Residue replacements in a helical minibinder modelled against a DUF4238 domain-containing protein from Micrococcus

The target was a DUF4238 domain-containing protein from Micrococcus, possibly one domain of a longer chain: MPKRYLKLFANQDGRLRGMRRNGPTFITSTVNAAVETDFYTVTDAHAQQLDVVETTLASWESQLFPGLEAILGGEWPPEEHTRERAALWMALQHLRTRTMRELSRNIGTTIVEQELDQASRAARVASLVRQHPEASGEEVSMLVDETFDGVAENLRDYTVSASFHAEGIDRYVHVVADEFLRRRWVLMRLQRKALITSDNPVALHRDAPVSFGVRTAVGITFPISRRLGLFLRDGPGQDQVLPGTTRAANAFNRGTIATAHSSVYWHPADDALTGVVPLQSP
The starting binder was a 90-residue minibinder: MSEEDKEKLREFLLALIDKLIEDFINGDPSNDFVRAFVFYFIEKMAERFFDDEDEELREALRRLEEAYERRMARRGYRSLLRLLRRLRRR

The predicted pose of the binder on its target:
Amino acid sequence: MPKRYLKLFANQDGRLRGMRRNGPTFITSTVNAAVETDFYTVTDAHAQQLDVVETTLASWESQLFPGLEAILGGEWPPEEHTRERAALWMALQHLRTRTMRELSRNIGTTIVEQELDQASRAARVASLVRQHPEASGEEVSMLVDETFDGVAENLRDYTVSASFHAEGIDRYVHVVADEFLRRRWVLMRLQRKALITSDNPVALHRDAPVSFGVRTAVGITFPISRRLGLFLRDGPGQDQVLPGTTRAANAFNRGTIATAHSSVYWHPADDALTGVVPLQSP
Amino acid sequence: MSEEDKEKLREFLLALIDKLIEDFINGDPSNDFVRAFVFYFIEKMAERFFDDEDEELREALRRLEEAYERRMARRGYRSLLRLLRRLRRR
């Protein structure tokens, strides 16, 4: 996670309180927490390529962070440019998670092993018939069959790599950002209770455990800072501000904990976990 | 990769492009993340294994890019796509 974002939950000395699943609370720094939650801290055979991608993503996050800064500075309702920058920034955090890398691996496996199916063959047959009306049905069928014989075996492990996913983020980040933009944005301002953040700060709320897409989430929460929460609601309406009650903050923090991958973080002076279920092993 | 394997991959990519274009035009928006991933897969395979002189593949990729951009423009993404392109340059 970006150090600039973690600083919004830190004290003057750059310190955070943290907690890992089934672990005690501890004190850390924004620098150490950023390293521990870095998408590329896992050992990877393509480490040099990942460094270039990480540098590019960090540059984008730095250029987009002014969207969150405008909201922190009191811009509400956010102007179109502010909304877009904040949405892209949140989309980058969502896509950089281990969960999203695992999803991309599953899609890649499906493409290689299972999507060479009847529908792909039928689409190619239809295209060849339009392009070559002189070809017999048998000639077209033979060309399609030759196309799909034994192509995918050597591509299997390439499409599931972390570097393949990371290099592809720029292609699909705006699809994720749009799912945030199409929703109504509800800002929660807090005076007493505080918010926590996690290594997976864009929390998707669901009615059922089988849904894992941004589009199908019944609600989305994102802690902007210890005193500002963003709640993205499905359905029509304008952007809103709601009073930040302790009950609302606890519900927000329960969602953050439930969605966290390994660890949660909060300001050392805050009593953020009172009335909130502790982080548990899944 | 042998020349025979490259030709099979080429025909596979052309079939996948045709399917994906149809899906961008007529498909359910809920799958657009998966479609963006498949589009990225096609681009990387084309870049890795074929050169710019393959006119049929280049034209197919151009049609796919058009379908993708029209799909995203319908959803009001035009300024978002512009912002991303600026970020890629610097």

All structures and effects given here were computed with a structure prediction model, not measured, and real binding may differ.

The modelled site on the target was almost entirely helical. Its middle was a largely nonpolar surface that included target residues Leu95, Met100, Ile107, Ile111, Leu116, Leu155, Phe164 and Tyr172. To one side lay a charged strip with Asp170, Arg171, Asp178, Glu179 and Arg182, and beyond it a patch formed by Trp60, Gln63, Leu64 and Leu88. The binder's second helix covered the middle through Phe33, Phe37, Phe41 and Met45. Its third helix faced the charged strip with Glu65, Tyr68 and Arg75, and its fourth helix reached the far patch through Leu80, Leu84, Leu87 and Arg88. Each step below replaced one or more binder residues in the best design so far, called the parent.

The first step was F37S. In the parent, Phe37 sat mid-helix in the binder and was buried against target residues Ser104, Ile107, Gly108, Ile111, Phe164 and Tyr172. The replacement was predicted to diminish binding, and the parent was kept. The model could not place Ser37 with confidence. A small polar side chain probably cannot fill the space left by an aromatic ring on this nonpolar surface.

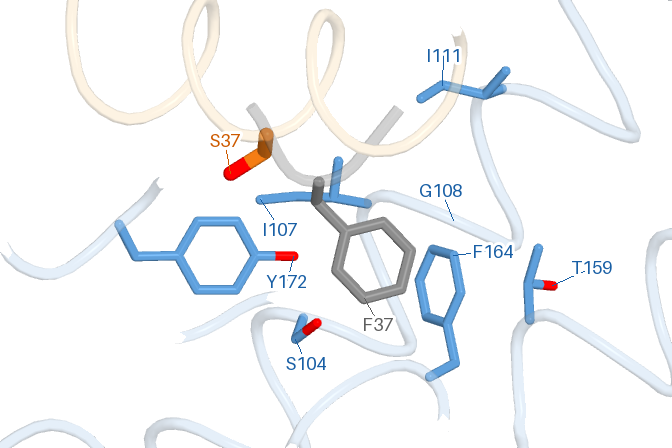
Close-up of F37S, with the old Phe37 in gray, the new Ser37 in orange and target residues including Ile107, Ile111, Phe164 and Tyr172 in blue. The close-ups each come from a single predicted structure, whose polar contacts are dashed; a bond that most other predictions lack is treated as absent in the text.

The next replacement, L87R, lay near the end of the binder's fourth helix. Leu87 packed against Trp60, Gln63 and Leu64 of the target, while its own backbone hydrogen-bonded to Trp60. With arginine there, the modelled interaction got weaker, and the parent stayed unchanged. No reliable position was found for Arg87. The likely cost was the loss of a nonpolar side chain beside Trp60 and Leu64 in favor of a long, charged one.

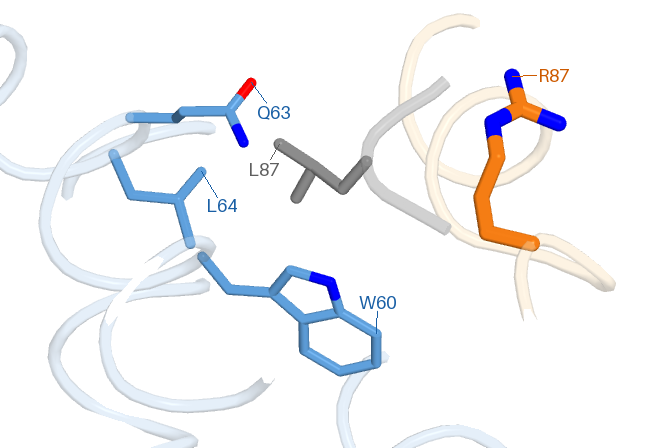
Close-up of L87R, laid onto the earlier design's pose, with target residues Trp60, Gln63 and Leu64.

Y40H came next. Tyr40, on the binder's second helix, used its side chain to hydrogen-bond to the backbone of target residues Phe164 and Gly168, and it also lay against Phe164, Glu167, Gly168 and Arg171. This replacement was predicted to boost binding by a large margin, so His40 entered the parent. Histidine kept both hydrogen bonds and most of the packing, but touched Tyr172 instead of Arg171. Since the contacts were so similar, they explain the size of the gain only in part; a smaller ring that is still polar may simply fit better.

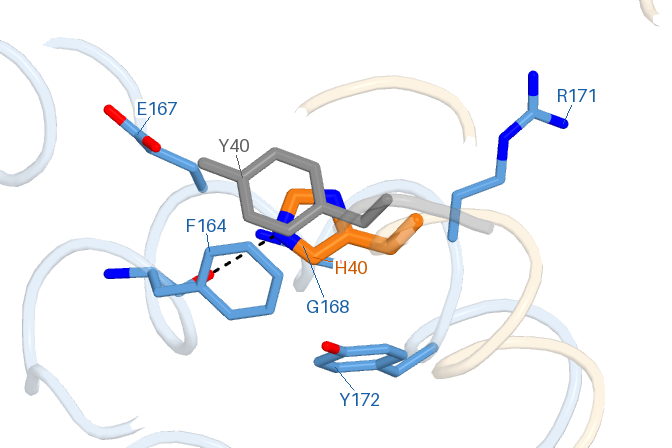
Close-up of Y40H, with target residues Phe164, Glu167, Gly168, Arg171 and Tyr172.

In R88F, the residue replaced was Arg88 on the fourth helix, which packed on target residues Trp60 and Asp170 and formed a salt bridge with Asp170, although target Arg171 lay close by with the same charge. The replacement was predicted to be strongly deleterious and was not carried forward. Phe88 still touched Trp60 and Asp170, but it could not pair with the acid. Losing that charge pairing is the plainest explanation, and some packing by binder residues Phe12, Phe33 and Leu84 was lost as well.

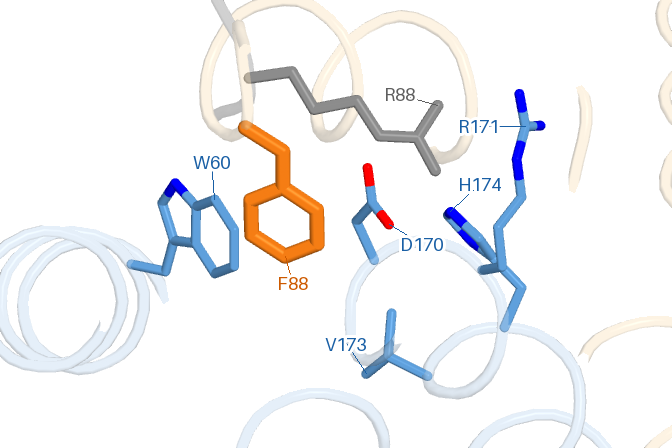
Close-up of R88F, with target residues Trp60, Asp170, Arg171, Val173 and His174.

Position 37 was then revisited with F37Y, which left an aromatic ring against the same target residues, from Ser104 to Tyr172, and added a hydroxyl group. It was predicted to be neutral, and Phe37 remained in the parent. Tyr37 preserved every contact of the phenylalanine and gained a hydrogen bond to the backbone of Gly108. That extra bond brought no visible benefit, perhaps because placing a polar group on this surface has a cost of its own.

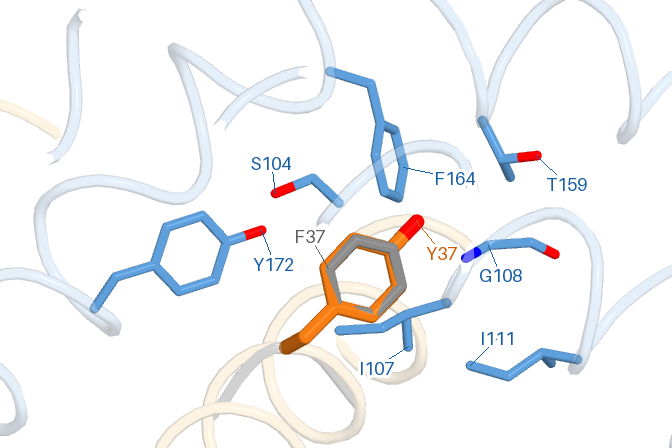
Close-up of F37Y, with target residues including Ser104, Gly108, Ile111, Phe164 and Tyr172.

H40F tested the recently introduced His40, whose side chain was hydrogen-bonded to the backbone of Phe164 and Gly168 and packed on Phe164, Glu167, Gly168 and Tyr172. The modelled interaction got weaker, and His40 was retained. Phe40 still packed in the same region and reached Arg171, but both hydrogen bonds were gone. A ring without polar atoms probably leaves those backbone groups unsatisfied.

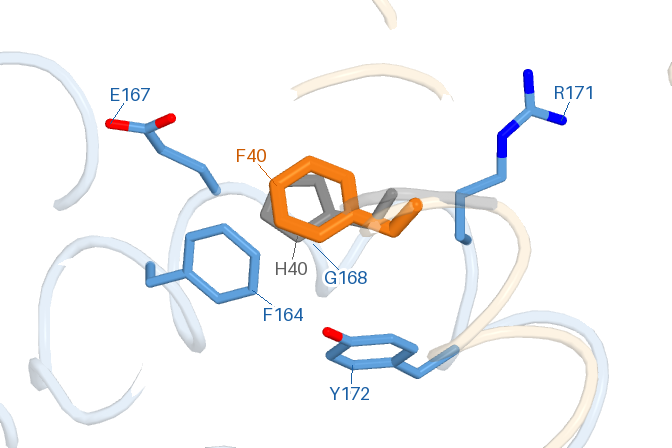
Close-up of H40F, with target residues Phe164, Glu167, Gly168, Arg171 and Tyr172.

F49Y altered the end of the second helix, where Phe49 packed on target residue Leu155 alone. Binding was predicted to stay about the same, and the parent was not changed. Tyr49 made the same single contact, while small shifts appeared elsewhere in the interface. With so little of the ring engaged, an added hydroxyl group probably matters little.

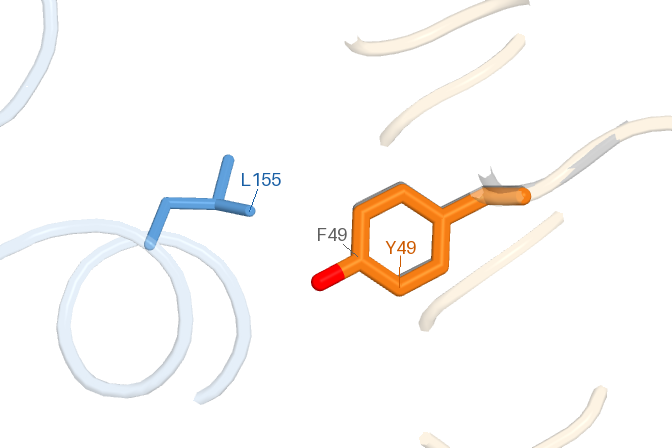
Close-up of F49Y, with target residue Leu155.

One turn earlier on the same helix, M45L exchanged one nonpolar side chain for another. Met45 packed on target residues Leu155 and Tyr158. Despite the modest change, the replacement was predicted to be deleterious, and Met45 stayed. Leu45 touched the same two residues, so the contacts do not explain the loss. Methionine's longer, more flexible chain may fill this spot better.

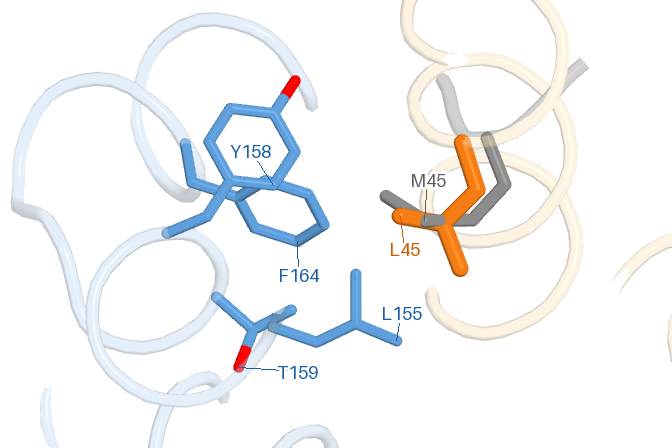
Close-up of M45L, with target residues Leu155, Tyr158, Thr159 and Phe164.

The following step combined F12L + H40Y + R75H. Phe12, on the binder's first helix, packed on target residues Ile111, Glu115 and Leu116. His40 made the contacts already described, and Arg75, on the third helix, formed salt bridges with Asp178 and Glu179 close to the like-charged Arg215. Together the replacements were predicted to diminish binding greatly, and none was adopted. Leu12 kept only Leu116, Tyr40 returned to its original contacts, and His75 exchanged its salt bridges for contact with Arg182. H40Y alone would recreate the starting design, already ranked far below this parent, so it could account for much of the drop; the shares of the other two remain unknown.

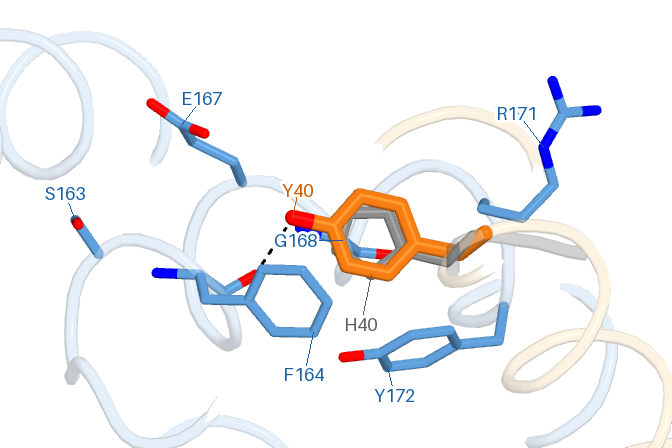
Close-up of H40Y, with target residues Phe164, Glu167, Gly168, Arg171 and Tyr172.

D5E + F41E + E65K also changed three helices at once. Asp5 packed on target residue Val151, Phe41 was buried against Ile111, Val112, Thr159 and Phe164, and Glu65 formed a salt bridge with Arg171. The combination was predicted to be strongly deleterious, and the parent stood. None of the three new side chains could be placed confidently. An acid at the nonpolar position 41 and a lysine facing Arg171 are both plausible causes, but the step does not separate them.

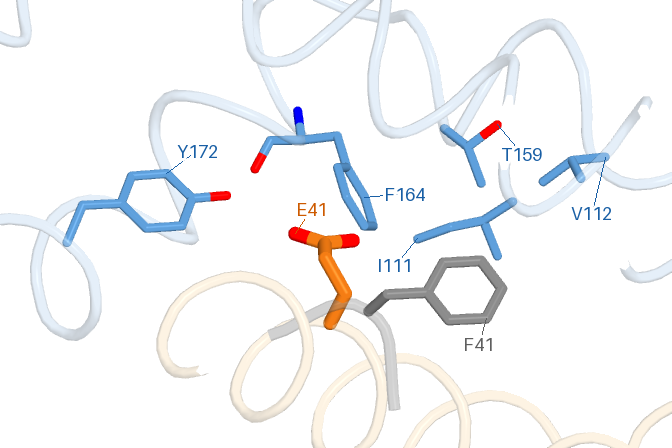
Close-up of F41E, laid onto the earlier design's pose, with target residues Ile111, Val112, Thr159, Phe164 and Tyr172.

Another triple replacement, D5W + K44H + E65A, again removed Asp5 from Val151 and Glu65 from its salt bridge with Arg171. It also removed Lys44, which packed on Tyr158 and Phe164 and paired with Glu167 of the target. The modelled interaction got much weaker, and all three were dropped. Trp5 gained contacts with Val151, Asn154 and Leu155, but His44 retained only Phe164, and Ala65 made no lasting contact. Two lost salt bridges may have outweighed the added tryptophan packing, though no single replacement can be blamed.

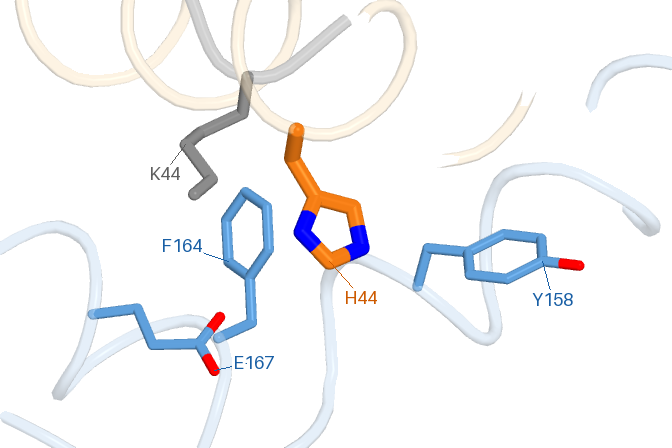
Close-up of K44H, with target residues Tyr158, Phe164 and Glu167.

L80M concerned the fourth helix, where Leu80 packed on target residue Leu88. It was predicted to be neutral, and leucine was kept. Met80 reached Glu84 and Leu181 as well as Leu88, while minor contacts by Phe33 and Leu87 disappeared. One flexible nonpolar side chain probably serves about as well as another here.

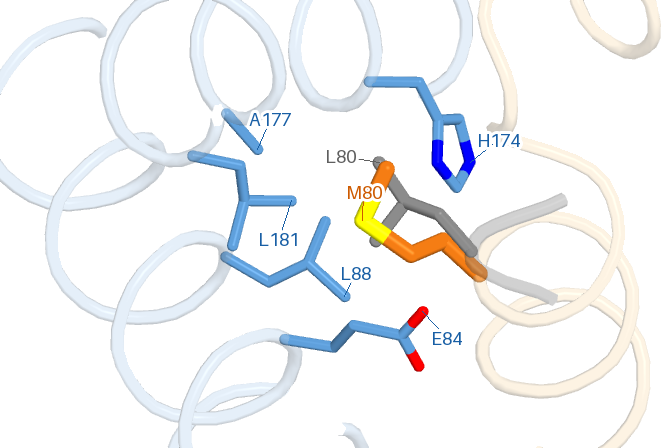
Close-up of L80M, with target residues Glu84, Leu88, His174, Ala177 and Leu181.

With Y68R, the residue at issue was Tyr68 on the third helix, hydrogen-bonded to target residue His174. Little change in binding was predicted, so the parent kept its tyrosine. Arg68 had only slight contact with His174, and a few packing contacts shifted elsewhere. The lost hydrogen bond therefore seems to have contributed little, though the contacts do not show why.

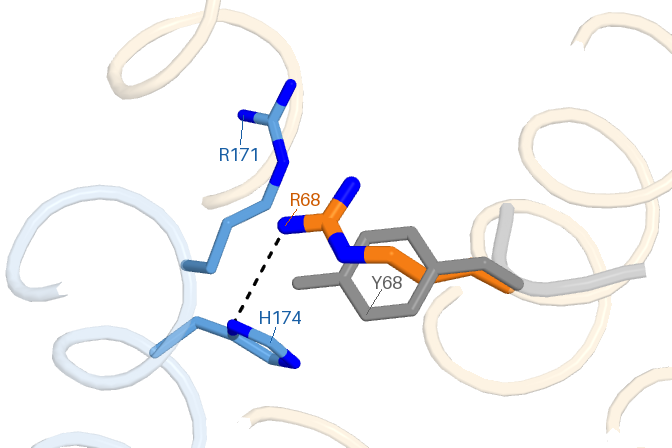
Close-up of Y68R, with target residues Arg171 and His174.

Y77M replaced Tyr77, at the start of the fourth helix, which hydrogen-bonded to target residue Asp178 and packed on Asp178 and Leu181. The change was predicted to be beneficial, and Met77 joined His40 in the parent. Methionine gave up the hydrogen bond and the contact with Leu181, but packed on His174 and Asp178. A flexible nonpolar side chain may suit this spot better than a rigid polar ring.

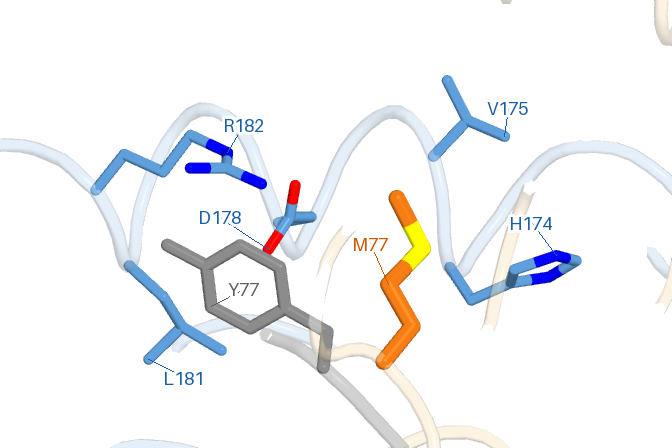
Close-up of Y77M, with target residues His174, Val175, Asp178, Leu181 and Arg182.

A further combination was D5Q + P29E + F49Y. Asp5 packed on Val151, Pro29 sat in a binder loop with only marginal contact to Arg215, and Phe49 again lay on Leu155. The set was predicted to boost binding, and all three replacements were carried forward. Gln5 kept Val151 and added a hydrogen bond to the backbone of Asp149, Glu29 formed a salt bridge with Arg182, and Tyr49 still packed on Leu155. F49Y had been neutral alone in an earlier parent, so the new polar contacts at positions 5 and 29 are the likelier source, but they were not tested apart.

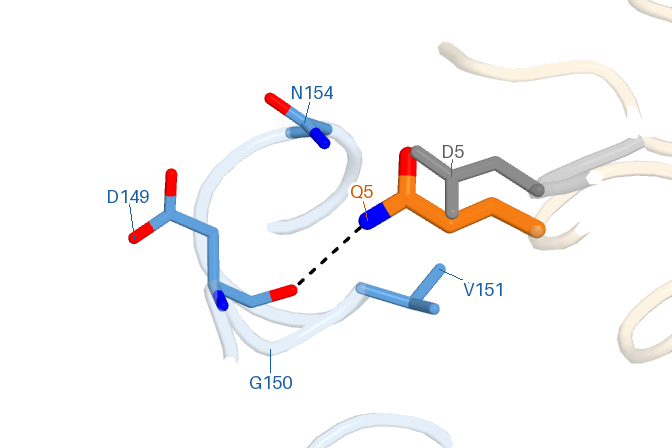
Close-up of D5Q, with target residues Asp149, Gly150, Val151 and Asn154.

A36S changed a small residue on the second helix that packed on target residue Tyr172. The replacement was predicted to be neutral and was not adopted. Ser36 kept the contact with Tyr172, while Gln5 now hydrogen-bonded to Asn154 rather than to the backbone of Asp149. Alanine and serine are close in size, which probably explains the small effect.

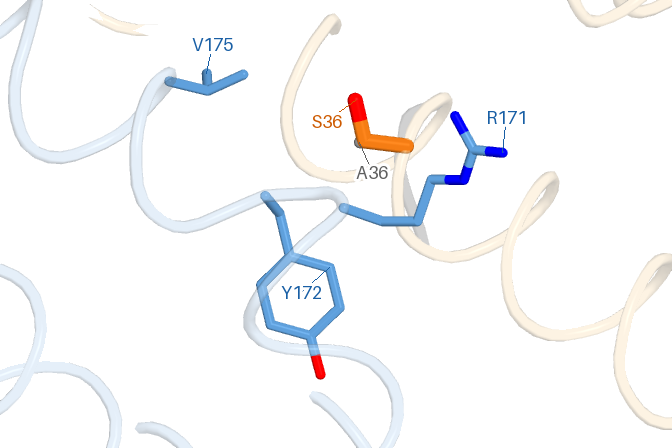
Close-up of A36S, with target residues Arg171, Tyr172 and Val175.

The best design overall was therefore the parent that entered the A36S step. It carried D5Q, P29E, Y40H, F49Y and Y77M, and was predicted to bind far better than the starting binder: MSEEQKEKLREFLLALIDKLIEDFINGDESNDFVRAFVFHFIEKMAERYFDDEDEELREALRRLEEAYERRMARRGMRSLLRLLRRLRRR

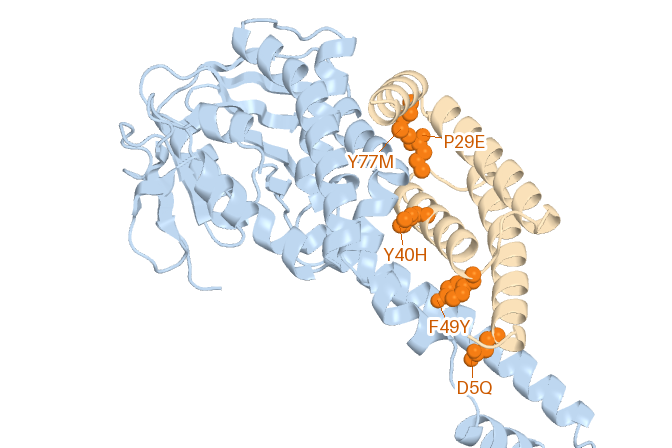
The whole final complex, with the target in pale blue, the binder in pale orange and the side chains that differ from the start shown as orange spheres.

Taken together, the predictions favor a binder that covers the target's nonpolar middle with large side chains and answers its charged strip with opposite charges. Position 37 needs an aromatic ring: phenylalanine and tyrosine ranked alike, and serine fell behind. Position 87 favors leucine over arginine beside Trp60 and Leu64. Position 45 favors methionine over leucine, for reasons the contacts do not reveal. At position 40 histidine was preferred to both tyrosine and phenylalanine, which points to a compact ring that can still hydrogen-bond to the backbone of Phe164 and Gly168.

Arginine at position 88 should be kept opposite Asp170, since packing alone did not replace it. At position 77, methionine was preferred to tyrosine. Glutamine at position 5 and glutamate at position 29, near Arg182, look favorable, but only as part of a combination. Similarly, it seems prudent to keep phenylalanine at position 41 and glutamate at position 65 facing Arg171, although their replacements were tried only alongside others. Positions 36, 49, 68 and 80 tolerated the single changes tested. What the predictions advise against is a small or charged side chain in the nonpolar middle, and the loss of a charge partner for Asp170.